The starting design is a 94-residue helical minibinder against 2-amino-4-hydroxy-6-hydroxymethyldihydropteridine pyrophosphokinase, a folate biosynthesis enzyme, from Thermodesulfobacteriota. All structures and binding changes described here are a computational model's predictions, not observations.

Target sequence: MGIGSNLGERRAFCVRALRALAKTPGVTLRRWSKIYLTPPVGFASKNYFYNLVCEVETALSPQALLFRLWQIELSCGRLRRGRLADRTLDLDLLLYDDLILRDASLTLPHPRLHLRGFVLFPLVELIPEEKHPMLNKSFVSLLADLSPEEKGEIKAIGELCV

Starting binder sequence: HLSPEEEEKEEDNKQYMKNILKLLRKAKAVQNKNKTMLTKYLFKLLFLLVEMLADTKSNEEILAEADGILIGFGVSESGRKLILDNVVVFMKSQ

Backbone model:
Amino acid sequence: MGIGSNLGERRAFCVRALRALAKTPGVTLRRWSKIYLTPPVGFASKNYFYNLVCEVETALSPQALLFRLWQIELSCGRLRRGRLADRTLDLDLLLYDDLILRDASLTLPHPRLHLRGFVLFPLVELIPEEKHPMLNKSFVSLLADLSPEEKGEIKAIGELCV
Amino acid sequence: HLSPEEEEKEEDNKQYMKNILKLLRKAKAVQNKNKTMLTKYLFKLLFLLVEMLADTKSNEEILAEADGILIGFGVSESGRKLILDNVVVFMKSQ
């Protein structure tokens, strides 16, 4: 699962997201990648993104997990009761074991995961030799297939303590 | 003449309504274009609605209003059940 933050205390939002996942009933936080710094693309804001991926163990269905992620996004994005910050935290469901799902509200594997360096760099850190369920290529191979532009400025910048 | 506590709650409700209306506009913009984003915006909108009304309405009343909003967006009966079942889980976690 992918975590991104581009405003405010970006590291703190990533830690808050991991802690919220660890406290979610039916979800066990197993491990997480380093934080990767990624440049903003196609947006007026010039803040770099912090991106990481994590691995969870859960008995929740993919749909139930997705609603939990949206709840965490909303809760972590709060400034005050009733107030929301713009673009403080994004949580994405990337993979659910080797499940291939095309539901009205959810597509797995995430349809763009293999196109994004900010997903593949942290994903290769955790599961380099595992294969994309639809493309049948290892994630390290998918990362190698990315253009130099997509890979160019993405850097690991640190580890998180949760 | 409102007490300080009543003034703070009224201001909180204005902020809830502002963000609910923002999510409503986003939901309308994607209603016939992207069902995943529609579901996300409607769920987030309903999340805020539950929080805003928790002190003044019963869970049954809140769920009835939530269902009406989903009907207004043309969400299928199965889609409404899915979304509302997850809203109930949130209500119980409060």

The binder's second helix lies against a target helix bearing F67, W70, Q71 and L74, and forms salt bridges to target E73 and R78. Its early turns meet the target loop at A104 and S105. Helix 1 follows another target loop, R81 to L84, while helix 4 rests on target F67 and R68. Each step mutates the parent sequence, meaning the best design so far, and is compared with it.

What does T39Y do in binder helix 2, where the threonine touches target F67, W70 and S105?

Result: The variant comes out far ahead in the prediction and becomes the parent sequence. Tyrosine keeps target W70 and S105, gives up F67 and reaches A104. Its ring probably fills the space between the target's helix and loop better than the short threonine.

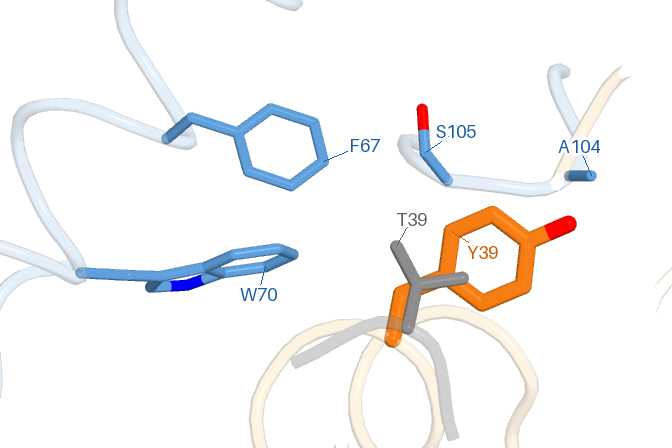
T39Y beside target F67, W70, A104 and S105, with the old side chain gray, the new one orange and target residues blue. Only one of the repeated predictions is pictured each time, with dashes for its possible hydrogen bonds; only those that persist from model to model count as bonds in the text.

How do T36Q and K40V fare together in helix 2? Binder T36 hydrogen-bonds to the backbone of target S105, while K40 lies against target W70 and pairs with E73.

Result: The prediction puts this pair far behind, and it is dropped. The model cannot place the binder with confidence. Valine cannot form the salt bridge and glutamine may be too long for the hydrogen bond, but their effects are not separated.

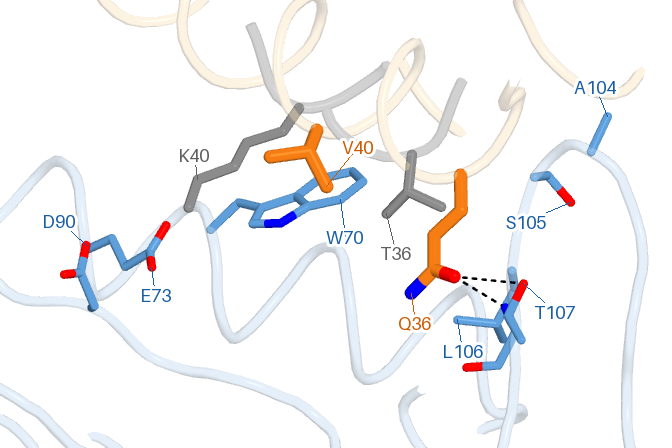
T36Q and K40V near target W70, E73, A104 and S105.

What follows from L82Y in binder helix 4, where the leucine rests on target F67?

Result: This step lands far behind in the prediction, so leucine stays. No reliable arrangement of the complex emerges. A larger, rigid ring with a polar tip may not fit beside the target's phenylalanine.

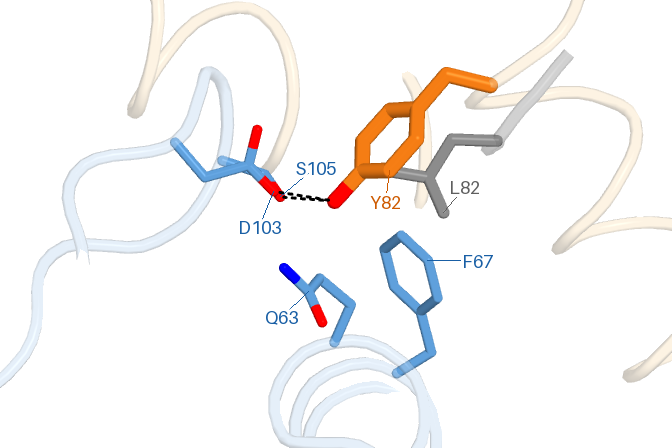
L82Y with target Q63, F67, D103 and S105.

What about K35S, early in binder helix 2, where the lysine leans on target A104?

Result: Serine comes out ahead in the prediction and is carried forward. It keeps the contact and adds a hydrogen bond to the backbone of target A104, while binder T36 gains a backbone-to-backbone bond with the same residue. A small polar side chain seems to let the helix settle against this loop.

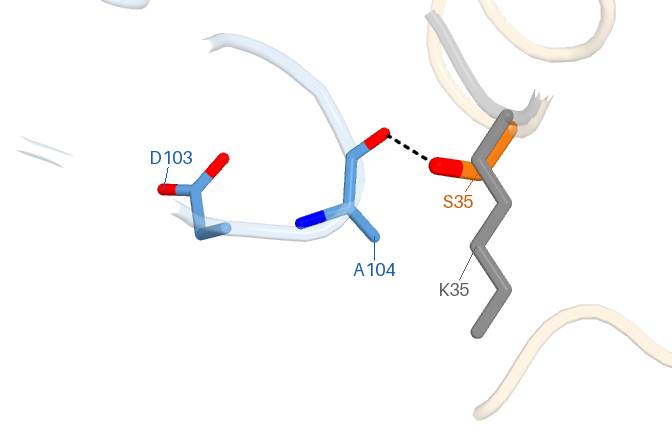
K35S next to target D103 and A104.

How does binder helix 1 respond to D12T and L23F? The aspartate only grazes target R81, and the leucine has no consistent target contact.

Result: In the prediction the pair moves ahead, and both join the parent sequence. Binder T12 now rests on target R81, which binder Y16 releases, and F23 reaches target L74 and L84. Covering those leucines with a nonpolar ring plausibly helps, though either mutation could supply the gain.

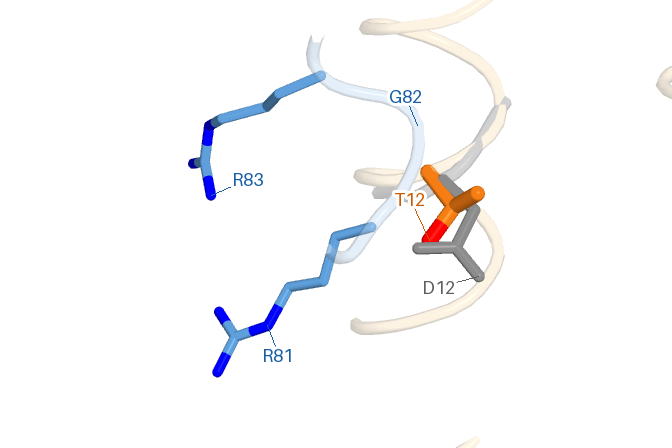
D12T alongside target R81, G82 and R83.

What happens with Y39W, given that the binder's tyrosine touches target W70, A104 and S105?

Result: Tryptophan falls behind in the prediction, and tyrosine is retained. The larger ring keeps those partners and adds target F67, but binder T36 loses touch with target W70. The added bulk may disturb neighboring packing.

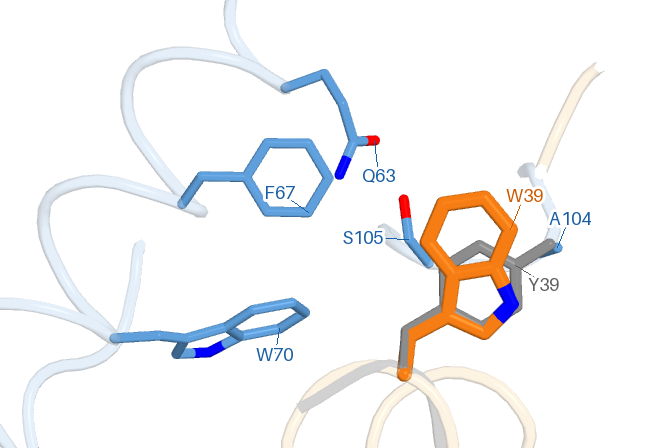
Y39W among target F67, W70, A104 and S105.

Where do S35P and T36K leave the binder? In helix 2, S35 hydrogen-bonds to the backbone of target A104, while T36 bonds to the backbones of target A104 and S105 and touches W70.

Result: The variant comes out behind in the prediction and is set aside. The packing and the backbone-to-backbone bond survive, but P35 loses the hydrogen bond to target A104 and K36 the one to S105. Short hydroxyl side chains appear better suited to this loop's exposed backbone.

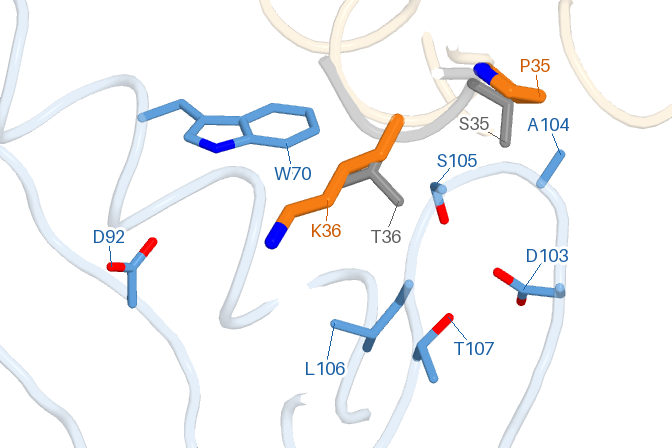
S35P and T36K facing target W70, A104 and S105.

What does Y39Q do to the binder, replacing the ring that sits against target W70, A104 and S105?

Result: Glutamine ends up far behind in the prediction, with no dependable placement on the target, and the parent sequence stands. Taken with threonine and tryptophan, this suggests that the site prefers an aromatic ring of about tyrosine's size.

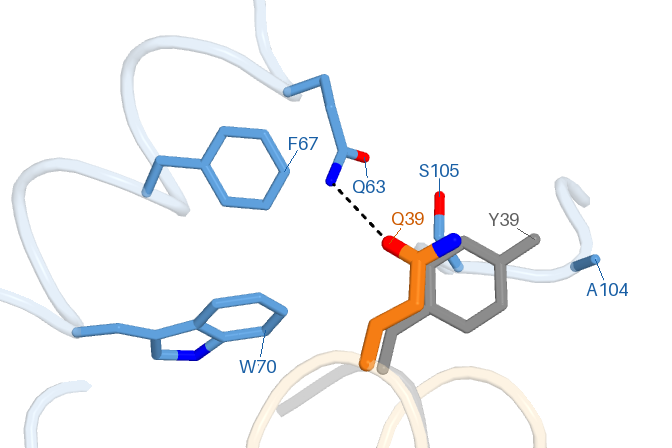
Y39Q with target F67, W70, A104 and S105.

How does F43I fare in the middle of binder helix 2, where phenylalanine contacts target F67, W70 and Q71?

Result: The prediction leaves it far behind, so phenylalanine remains. Isoleucine touches only target W70. The shorter, branched side chain probably cannot span this largely aromatic patch as a flat ring does.

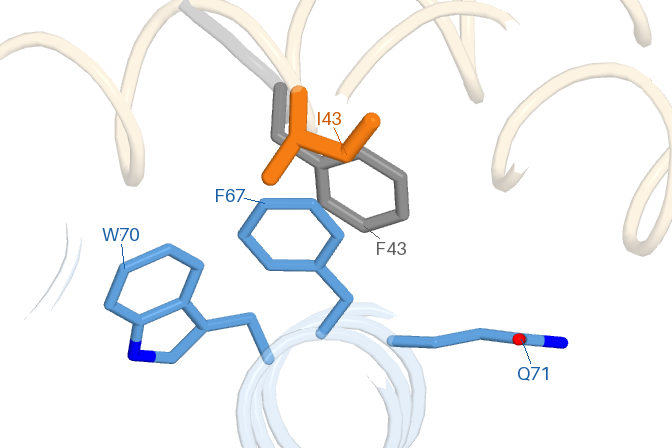
F43I against target F67, W70 and Q71.

What comes of pairing F23L in helix 1 with N86I in helix 4? Binder F23 covers target L74 and L84, and N86 meets target F67.

Result: Together they come out far behind in the prediction, and neither is kept. The modelled complex is too uncertain for contacts to explain why. Earlier parent sequences carry L23 and still dock, which casts suspicion on N86I, although it is not tested alone.

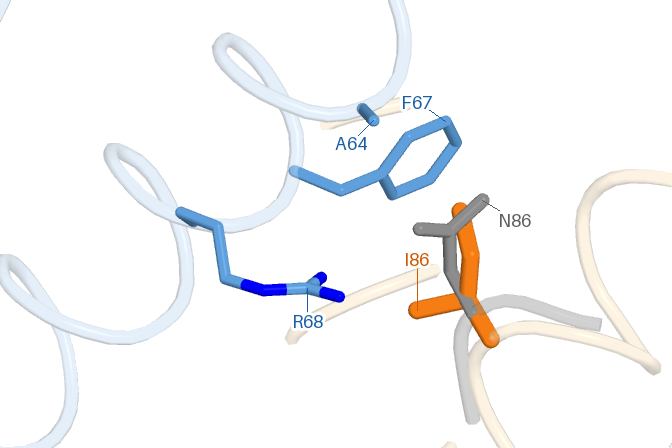
N86I near target A64, F67 and R68, with the variant overlaid on the earlier design's pose.

What do L45A and F47L do in helix 2? Binder L45 makes no lasting target contact, while F47 lies on target Q71 and L74.

Result: This variant pulls ahead in the prediction and becomes the parent sequence. Binder L47 keeps the same partners, A45 stays off the interface, and E51 now packs against its salt-bridge partner, target R78. Less bulk may let the helix seat better, but neither mutation can be credited individually.

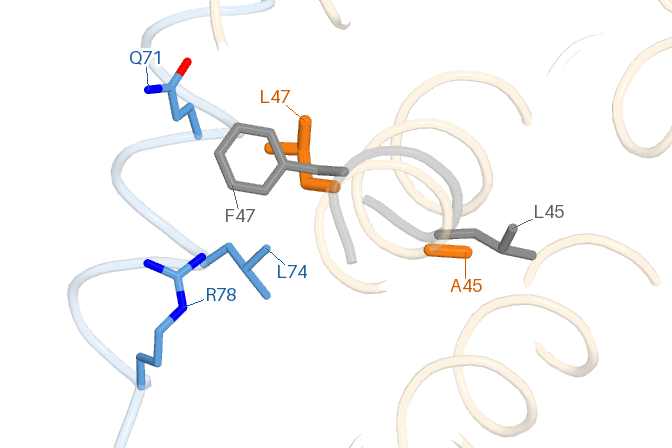
F47L and L45A with target Q71, L74 and R78.

What is the effect of T12Q with S93N? Binder T12 in helix 1 touches target R81, and S93 in helix 4 just brushes target Q71.

Result: The pair comes out about level in the prediction and is not adopted. Binder Q12 still meets target R81, and N93 skims target R68. Packing of binder E8 on target R81 and binder E51 on target R78 disappears at little apparent cost.

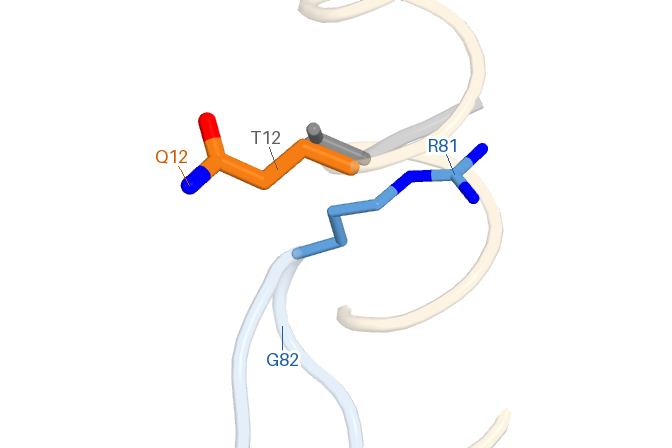
T12Q beside target R81 and G82.

How do Q15E and L70M compare with the parent sequence? Binder Q15 in helix 1 lies along target G82 and R83, while L70 in helix 3 has no regular target partner.

Result: The prediction is roughly a tie, leaving the parent sequence unchanged. Glutamate keeps glutamine's contacts, perhaps because their shapes are similar, and methionine stays off the interface. The negative charge near target R83 brings no evident benefit in this pairing.

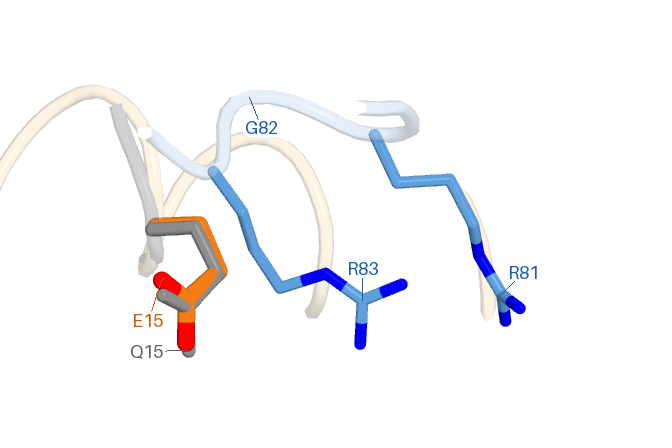
Q15E along target R81, G82 and R83.

What does F43I do now that the binder carries A45 and L47? Its phenylalanine still contacts target F67, W70 and Q71.

Result: Isoleucine comes out behind in the prediction, by less than before, and is again dropped. It holds target F67 and W70 but loses Q71, and binder E51 no longer packs against target R78. The changed neighbors may soften the loss of the ring.

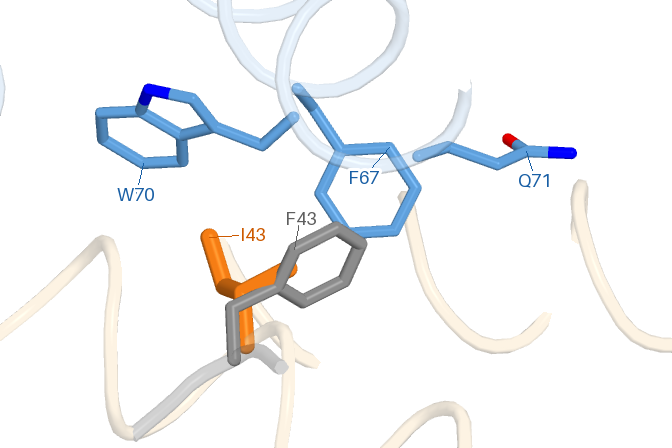
F43I with target F67, W70 and Q71.

What about L48V in helix 2 with F90Y in helix 4? Binder L48 touches target L74, and F90 touches target Q71.

Result: The variant runs about even in the prediction, so the parent sequence stays. Both new side chains keep their partners, although binder E51 loses its packing on target R78. These conservative mutations seem tolerated together.

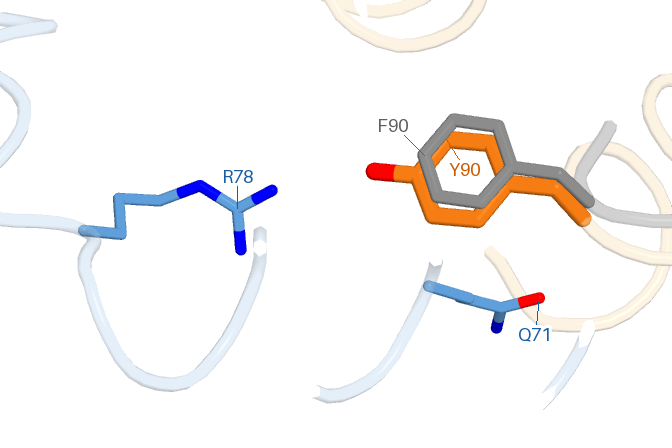
F90Y near target Q71 and R78.

The best design of the series carries D12T, L23F, K35S, T39Y, L45A and F47L. It comes out far ahead of the start in the prediction, with a confidently modelled interface.

Final binder sequence: HLSPEEEEKEETNKQYMKNILKFLRKAKAVQNKNSTMLYKYLFKALLLLVEMLADTKSNEEILAEADGILIGFGVSESGRKLILDNVVVFMKSQ

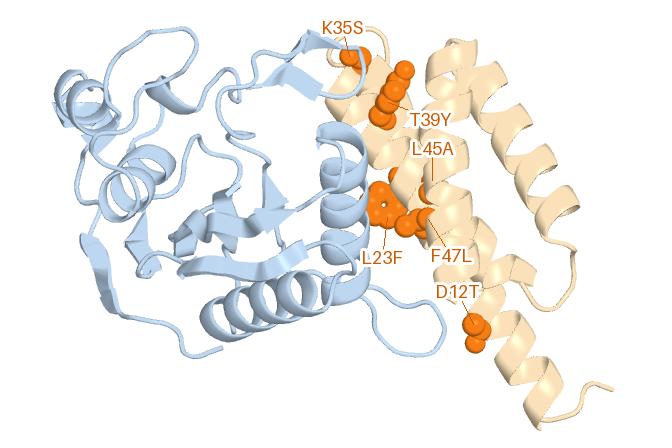
The whole final complex, with the target pale blue, the binder pale orange and side chains that differ from the start as orange spheres.

The predictions favor a binder whose second helix covers the target's F67 and W70 patch with well-fitted rings: tyrosine at 39 and phenylalanine at 43. Beside these, they favor short hydroxyl side chains, binder S35 and T36, that hydrogen-bond to the backbone of target A104 and S105. Nonpolar binder residues F23, L47 and L48 surround target L74, though the evidence for each comes from paired mutations. Complementary charges border this core, with binder K40 and K44 facing target E73, E51 facing target R78, and E8 facing target R81.

Binder positions 12, 15, 48 and 90 appear to allow some variation. The predictions argue against threonine, glutamine or tryptophan at 39, isoleucine at 43 and tyrosine in place of L82, and against the combinations T36Q with K40V, S35P with T36K, and F23L with N86I.